# Designing a nanobody against a bacterial DUF3052 protein

The target was a bacterial protein of the DUF3052 family, or possibly one domain of it.

Target sequence: MAAAGYSLTPLAKKLGLKPGFLVKFINPPDYYWTLFTNIPDDLISENDTSVKKNFIHCFFTAAKDLFENLPHIRQELLEDGMIWVSWYKSSSGIKTDITEDVVRDFALKIGLVDIKVCAIDEKWSGLKLVIPVKDRLKKL

The binder was a nanobody, a single antibody domain with three binding loops, CDR1 to CDR3. Its residues are numbered sequentially along the chain, not by an antibody scheme.

Starting nanobody: EVQLVESGGGLVQAGGSLGLSCSASGLKFSLFKMGWYRQAPGKQREFVARISNSGRTTYADTVKGRFTISRDNAKNTVYLQMNSLKPEDTAVYYCSSDLMGLFQYWGQGTLVTVSS

Computed backbone of the complex, before any changes:
């Protein structure tokens, strides 16, 4: 079966999932797991807000929810971790007040920088956010 | 509906061999860790073997060297090859599946009886 879309890279690799990651998923579409052909070994779902994660993927449909929740999500992130923020593509035909610029501009205000953008599927875009290296706390 | 269906159980003499299989449906098999557990009469269910998405295996100490777990993602099937069987291996063997602790499923079990 030929791969769909513009990339043959498996989604887990595009997102940067790695073996052993502590992961959290916020409001994923019901079909989220059908998008993957494989996943790395030993991923551990961690929903406790006091435990820092390597990888968080959150889905938003309204900018108000993005602005209210992303700062709290940032507090759950390991210094070298990543947050993927997803929103509906303009080409999906689904109305939203979230754009890539909205996500990027707000992320910068709260101390996150964007690394790359990619399609998650035919409806959702994703923007990868990290804590800038210069702002990371030194391990003691 | 997720279904795990074990087969291959039966009566075997001590020292013998037996192969179990578990067919899975209703799930994206390649994403799941697969495993085997067993329960002898009057005892708690115990871990036997597990195989990760990528094929990495883990065994209970009591079966290491005698049992081999494997999987065939094209057939949605996990296998347990049991060699050098002992009467202590007599149990109902259950197939299990797990995705990150979020989705866990069990089969109905297949009886293995090892006579001395």
């Amino acid at each position: 079966m030929a791969a769909a879309g513009y990339s043959l890279t498996p989604l887990a690799k595009k997102l940067g999932l790695k073996p052993g990651f502590l992961v959290k998923f916020i409001n994923p579409p019901d079909y989220y797991w059908t998008l993957f052909t494989n996943i790395p070994d030993d991923l551990i779902s961690e929903n406790d807000t006091s435990v820092k994660k390597n990888f968080i993927h959150c889905f938003f449909t309204a900018a108000k929810d993005l602005f209210e929740n992303l700062p709290h999500i940032r507090q759950e992130l390991l210094e070298d971790g990543m947050i993927w923020v997803s929103w509906y593509k303009s080409s999906s035909g689904i109305k939203t007040d979230i754009t890539e610029d909205v996500v990027r501009d707000f992320a910068l205000k709260i101390g996150l920088v964007d690394i790359k953008v990619c399609a998650i599927d035919e409806k959702w875009s994703g923007l990868k956010l990290v804590i800038p290296v210069k702002d990371r706390l030194k391990k003691l | 509906e997720v279904q795990l269906v074990e087969s291959g159980g039966g009566l075997v003499q001590a020292g013998g061999s037996l192969g179990l299989s578990c067919s899975a449906s209703g799930l994206k098999f390649s994403l799941f860790k697969m495993g085997w557990y067993r329960q002898a009469p009057g005892k708690q269910r115990e871990f036997v073997a597990r195989i990760s998405n990528s094929g990495r295996t883990t065994y209970a100490d009591t079966v290491k060297g005698r049992f081999t777990i494997s999987r065939d993602n094209a057939k949605n099937t996990v296998y347990l090859q049991m060699n050098s069987l002992k009467p202590e291996d007599t149990a109902v063997y259950y197939c299990s599946s797990d995705l990150m602790g979020l989705f866990q499923y069990w089969g109905q079990g297949t009886l293995v009886t090892v006579s001395s």

The site on the target comprised Val23 and Phe25 in a strand, Trp33 and Thr34 in a helix, and a loop from Phe36 to Ser45. It combined hydrophobic side chains with an acidic pair, Asp41 and Asp42. At the start, the nanobody's CDR1 lay along target residues Trp33 to Ile39, CDR2 faced the acidic pair, and CDR3 reached Phe25, Trp33, Leu43 and Ser45.

All structures and outcomes here came from computation, not from experiment. Every mutation was in the nanobody, and each mutant was compared with the baseline, the best design up to that point.

## 1. S54D

In the S54D mutant, predicted binding was far weaker than in the baseline. Ser54, in CDR2, had hydrogen-bonded to the target's Asp41 through both its backbone and its side chain. The mutant could not be placed reliably on the target. Aspartate probably failed because it replaced a hydrogen-bond donor with a negative charge beside another negative charge.

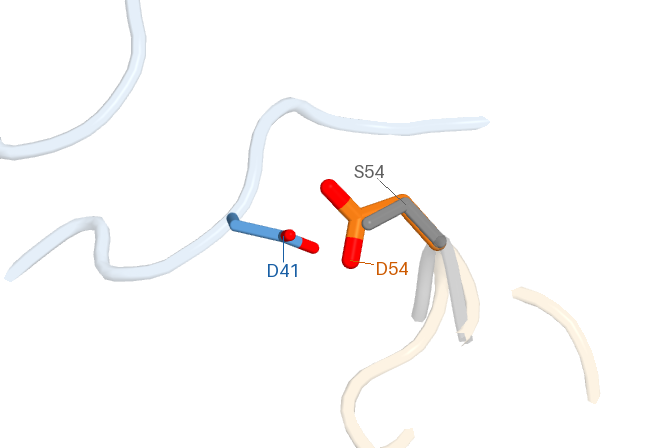
S54D laid onto the earlier design's pose, with the old side chain in gray, the new one in orange and the target's Asp41 in blue. Throughout, dashed lines are the polar contacts of just the one model drawn; a bond that most other predictions lack is treated as absent in the text.

## 2. S54R

S54R likely made the nanobody a far looser binder than the baseline. A positive charge might seem a natural partner for the target's Asp41, but again no dependable binding pose emerged. With both charges disfavored, the position seemed to need serine's small size and well-placed hydroxyl.

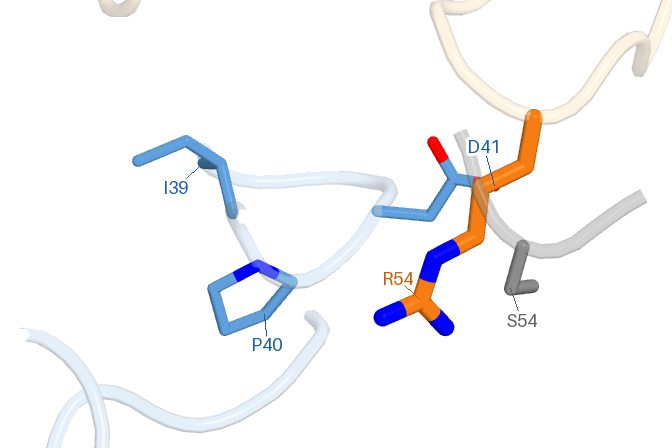
S54R near the target's Ile39, Pro40 and Asp41.

## 3. K28R

The predicted verdict on K28R was much worse. Lys28, in CDR1, had hydrogen-bonded to the backbone of the target's Thr34 and Phe36. Arginine kept the charge, but its broad, flat tip may have suited that spot less well than lysine's compact amino group. The modelled complex was too uncertain to confirm this.

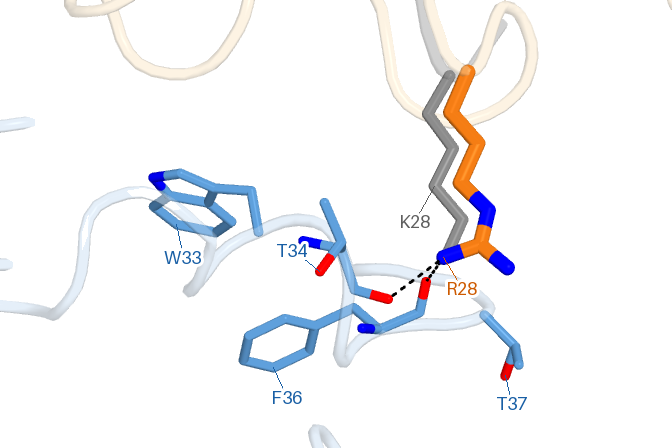
K28R near the target's Trp33, Thr34, Phe36 and Thr37.

## 4. F103G

The modelled interaction of the F103G mutant lost strength against the baseline. Phe103, in CDR3, had only grazed the target's Trp33, yet without it the nanobody had no convincing pose. The ring may have supported the loop's shape, whereas glycine would have left a gap and a more flexible backbone.

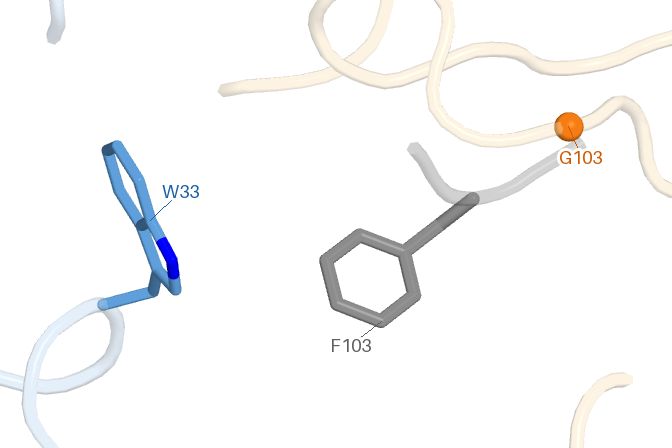
F103G laid onto the earlier design's pose, with the target's Trp33.

## 5. L102M

Adding L102M was expected to make binding tighter. Leu102, in CDR3, had rested against the target's Ser45, and methionine kept that contact while also reaching Trp33. Its longer, unbranched side chain probably explained the gain, since methionine packs well against aromatic rings. This mutant became the baseline.

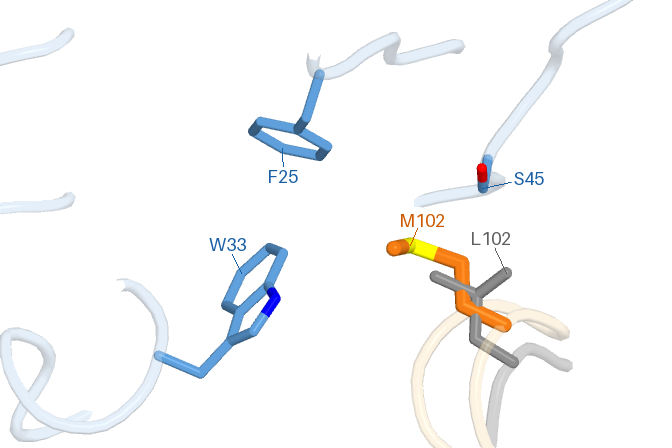
L102M near the target's Phe25, Trp33 and Ser45.

## 6. F32Y

In the F32Y mutant, the computed hold on the target was stronger than in the baseline. Neither phenylalanine nor tyrosine at this CDR1 position touched the target consistently, so contacts did not explain the gain. The added hydroxyl may have acted within the nanobody itself. F32Y was carried forward.

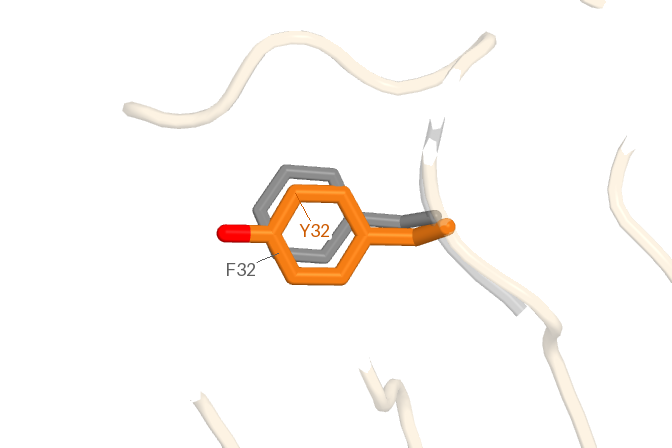
F32Y, with no target residue close enough to be drawn.

## 7. N53Q

N53Q left predicted binding about as tight as before. Asn53, in CDR2, had hydrogen-bonded to the backbone of the target's Ile39. The longer glutamine packed against Ile39 instead, and its own backbone hydrogen-bonded to Asp41. The exchange appeared roughly even, and the baseline kept Asn53.

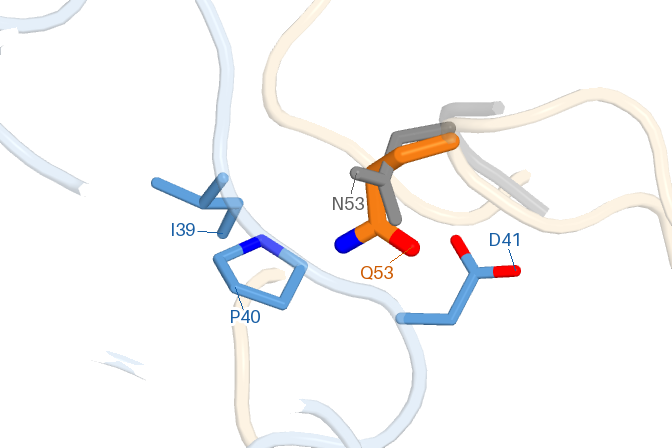
N53Q near the target's Ile39, Pro40 and Asp41.

## 8. N53Q and L99M

In a word, the prediction for N53Q together with L99M was better. Gln53 again traded the hydrogen bond to the target's Ile39 for a backbone bond to Asp41. In CDR3, Leu99 had touched only the target's Trp33, whereas Met99 reached Ile39 too. The nanobody's Met100 also gained packing against Ile39, and its Ser52 against Asp41.

Since N53Q alone had been neutral, L99M appeared to supply the gain, at least with Gln53 present, probably by covering more hydrophobic surface. Both mutations entered the baseline.

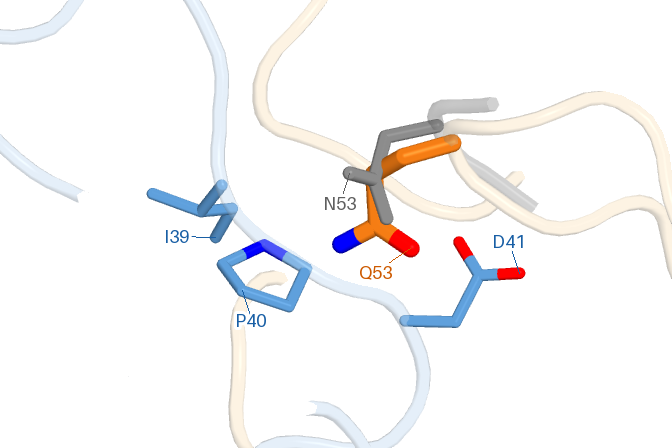
N53Q in the double mutant, near the target's Ile39, Pro40 and Asp41.

## 9. K28R and M99L

With K28R and M99L, the modelled interaction lost strength against the baseline. Arg28 kept the hydrogen bonds to the backbone of the target's Thr34 and Phe36 and added packing against Thr34. Leu99 still touched Trp33 but no longer reached Ile39. Earlier mutants gave reason to suspect both mutations, so the loss could not be assigned to either, and neither was kept.

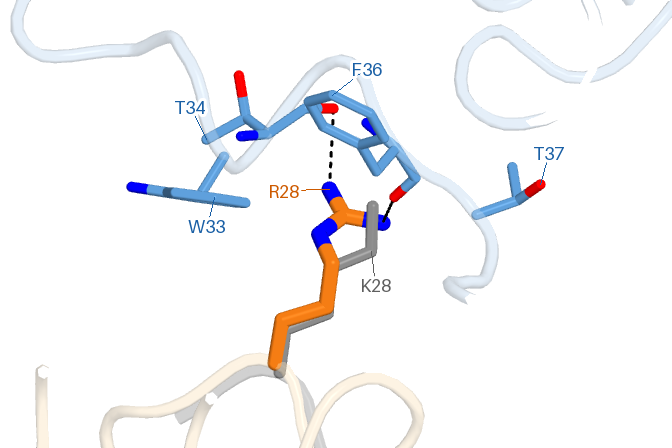
K28R in the double mutant, near the target's Trp33, Thr34, Phe36 and Thr37.

## 10. S52F

Adding S52F was predicted to tighten binding. Ser52, in CDR2, had hydrogen-bonded to and packed against the target's Asp41. Phenylalanine gave up the hydrogen bond but lay against both Asp41 and Asp42. Even acidic residues offer carbon atoms to pack against, and the broader contact apparently outweighed the lost bond. This mutant became the baseline.

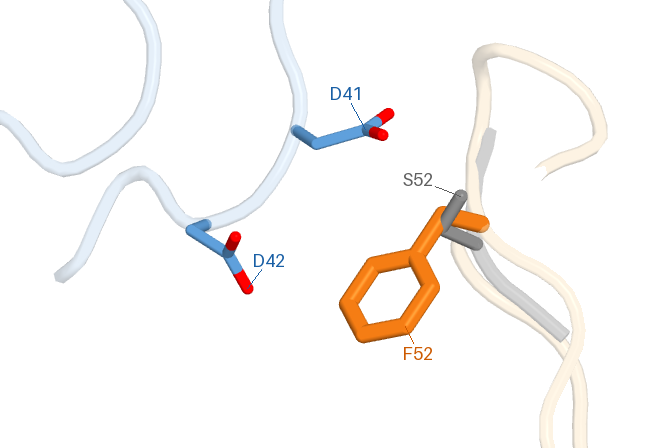
S52F near the target's Asp41 and Asp42.

## 11. Q53N

In the Q53N mutant, computed binding was weaker than in the baseline. Asparagine kept the backbone hydrogen bond to the target's Asp41 and regained its bond to the backbone of Ile39, but lost glutamine's packing against Ile39. The two amides had been about equal before Met99 and Phe52 arrived, so the preference seemed to depend on the surrounding residues. Gln53 stayed.

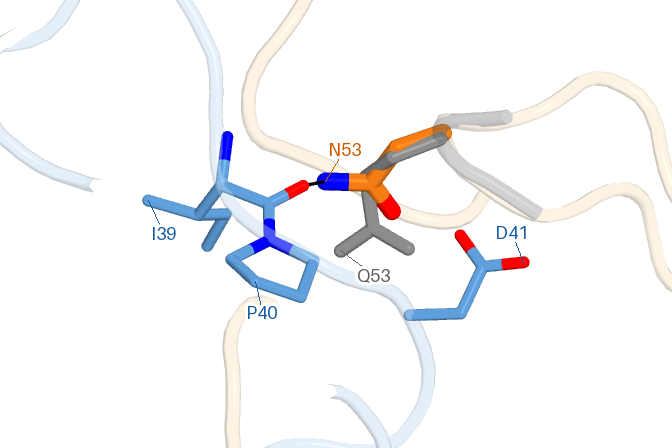
Q53N near the target's Ile39, Pro40 and Asp41.

## 12. M100N

M100N likely made the nanobody a much looser binder. In the baseline, Met100 of CDR3 packed against the target's Phe25, Trp33, Ile39, Leu43 and Ile44, and formed a backbone-to-backbone hydrogen bond with Ser45. The mutant gave no trustworthy pose. A short, polar amide presumably could neither fill this hydrophobic pocket nor find hydrogen-bond partners inside it.

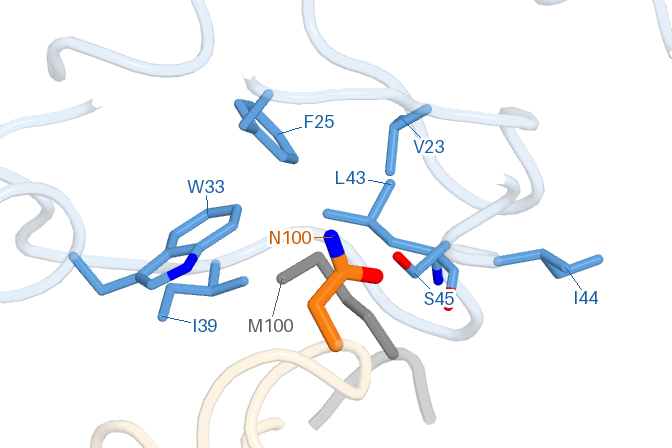
M100N near the target's Val23, Phe25, Trp33, Ile39, Leu43, Ile44 and Ser45.

## 13. F103N

The prediction for F103N came out worse than the baseline. Phe103 by now packed against the target's Trp33, while asparagine made no lasting contact. The nanobody's neighboring Met102 also lost its packing against the target's Phe25 and Trp33. This suggested that the ring helped hold its neighbor in place, as well as touching the target itself.

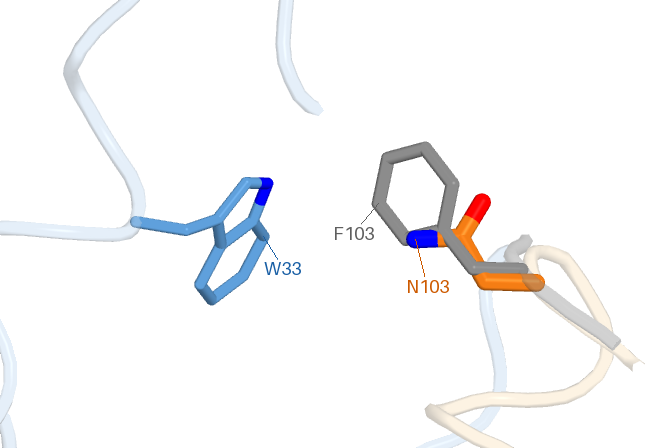
F103N near the target's Trp33.

## 14. S30G

The modelled interaction of the S30G mutant kept about the strength of the baseline. Ser30, in CDR1, had hydrogen-bonded to the backbone of the target's Thr37, and glycine had no persistent contact. That bond apparently contributed little, perhaps because water could take its place. The baseline retained Ser30.

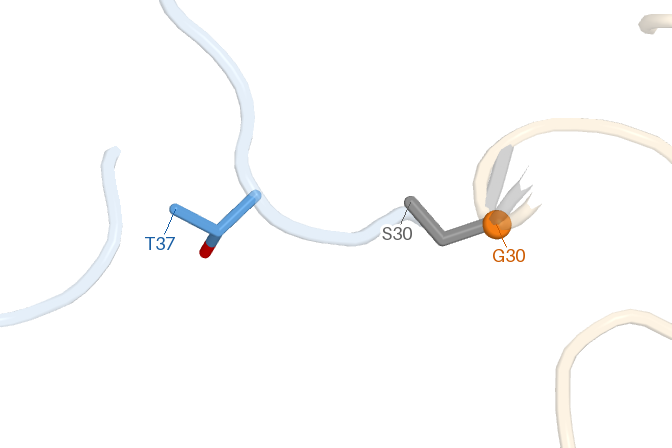
S30G near the target's Thr37.

## 15. Q53R

Adding Q53R was expected to make binding far weaker. Gln53 had packed against the target's Ile39 and bonded to Asp41 through its backbone, but the arginine mutant could not be positioned with any certainty. Despite the nearby acidic residues, a long, charged side chain seemed a poor match for a position that had accepted neutral amides.

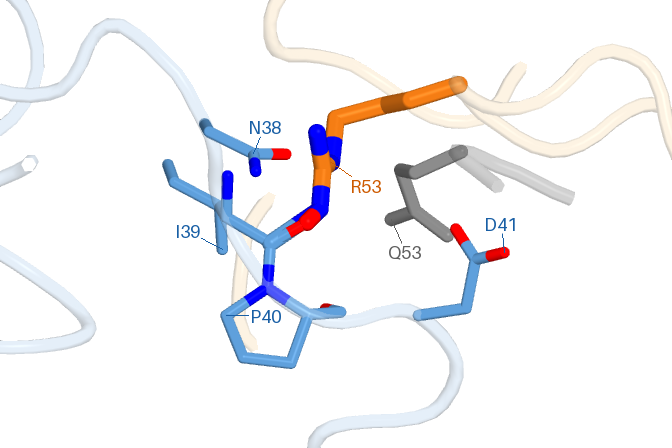
Q53R near the target's Asn38, Ile39, Pro40 and Asp41.

## 16. Q53L

In the Q53L mutant, predicted binding was far weaker than in the baseline. Leucine preserved both the packing against the target's Ile39 and the backbone hydrogen bond to Asp41. The losses appeared in CDR1, where Ser30 lost its bond to the target's Thr37 and Leu31 came away from Trp33 and Phe36.

Since S30G had been neutral, the Leu31 contacts were the likelier cost. A branched, nonpolar residue at position 53 may have disturbed the seating of the adjacent loop.

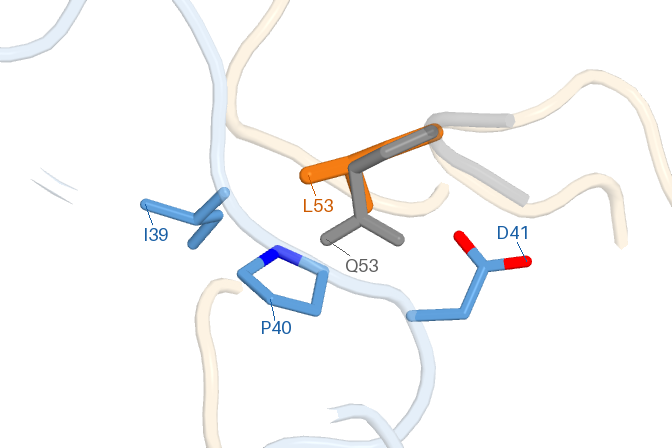
Q53L near the target's Ile39, Pro40 and Asp41.

## 17. S54R

S54R, tried on the current baseline, likely made the nanobody a far looser binder. This time a pose was available. Arg54 kept the backbone hydrogen bond to the target's Asp41, but its side chain merely packed against that residue and formed no salt bridge. The nanobody's Met100 also lost contact with the target's Ile44. As in the earlier mutants at this position, losing serine's small hydrogen-bond donor was the probable cause.

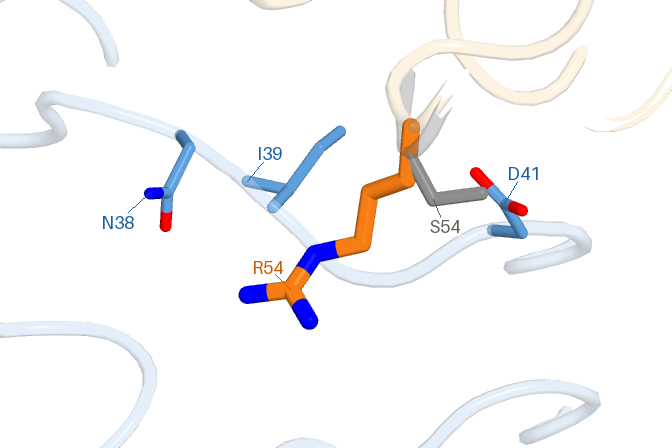
S54R near the target's Asn38, Ile39 and Asp41.

## 18. F103V

The predicted verdict on F103V was far worse. Valine was hydrophobic, but it failed to maintain phenylalanine's contact with the target's Trp33. Taken with glycine and asparagine, this suggested that the position needed a large side chain, plausibly an aromatic one. The contacts did not explain why valine cost so much.

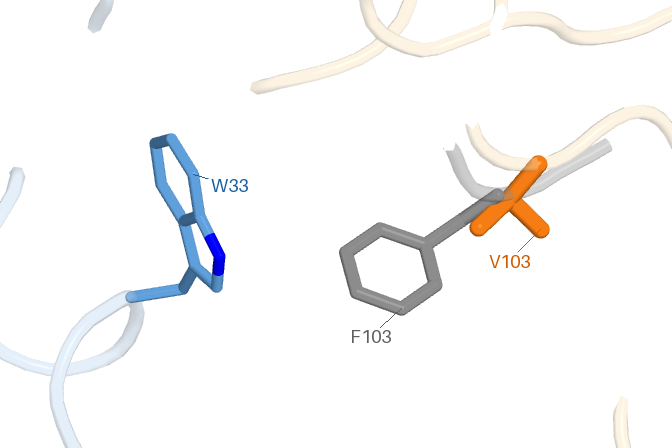
F103V near the target's Trp33.

## The final design

The best design was the baseline established in mutant 10, carrying F32Y, S52F, N53Q, L99M and L102M. It had a confidently modelled interface and was predicted to bind far better than the starting nanobody.

Final nanobody: EVQLVESGGGLVQAGGSLGLSCSASGLKFSLYKMGWYRQAPGKQREFVARIFQSGRTTYADTVKGRFTISRDNAKNTVYLQMNSLKPEDTAVYYCSSDMMGMFQYWGQGTLVTVSS

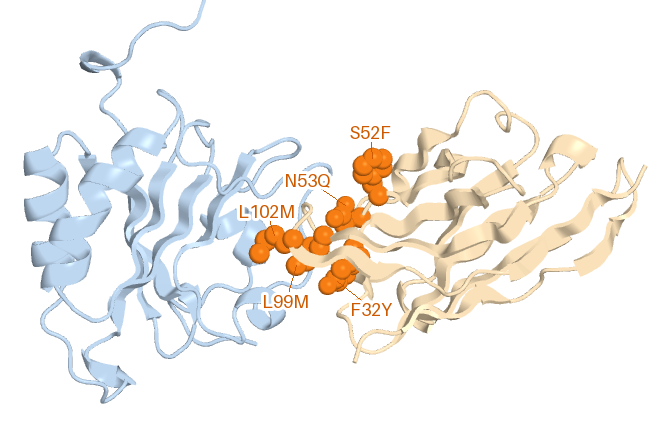
The whole final complex, with the target in pale blue, the nanobody in pale orange and the side chains that differ from the start as orange spheres.

## What the predictions favored

The predictions favored broad hydrophobic coverage of the target's Phe25, Trp33 and Ile39. In the nanobody's CDR3, that meant Met100 in the pocket, methionine rather than leucine at 99 and 102, and phenylalanine at 103. In CDR1, Leu31 covered the target's Trp33, Phe36, Asn38 and Ile39, though it was never mutated. Lysine was the safer choice at 28, tyrosine was preferred at 32 for unclear reasons, and Ser30 was dispensable.

Around the target's Asp41 and Asp42, fit seemed to matter more than added charge. The favored CDR2 had phenylalanine at 52 for packing, glutamine at 53 against the target's Ile39, and serine at 54 as a small hydrogen-bond donor. Arg56, also never mutated, formed salt bridges to the acidic pair.

The changes to avoid, according to the predictions, were a charge of either sign at nanobody position 54, arginine or leucine at 53, a short polar residue at 100, and a smaller side chain at 103.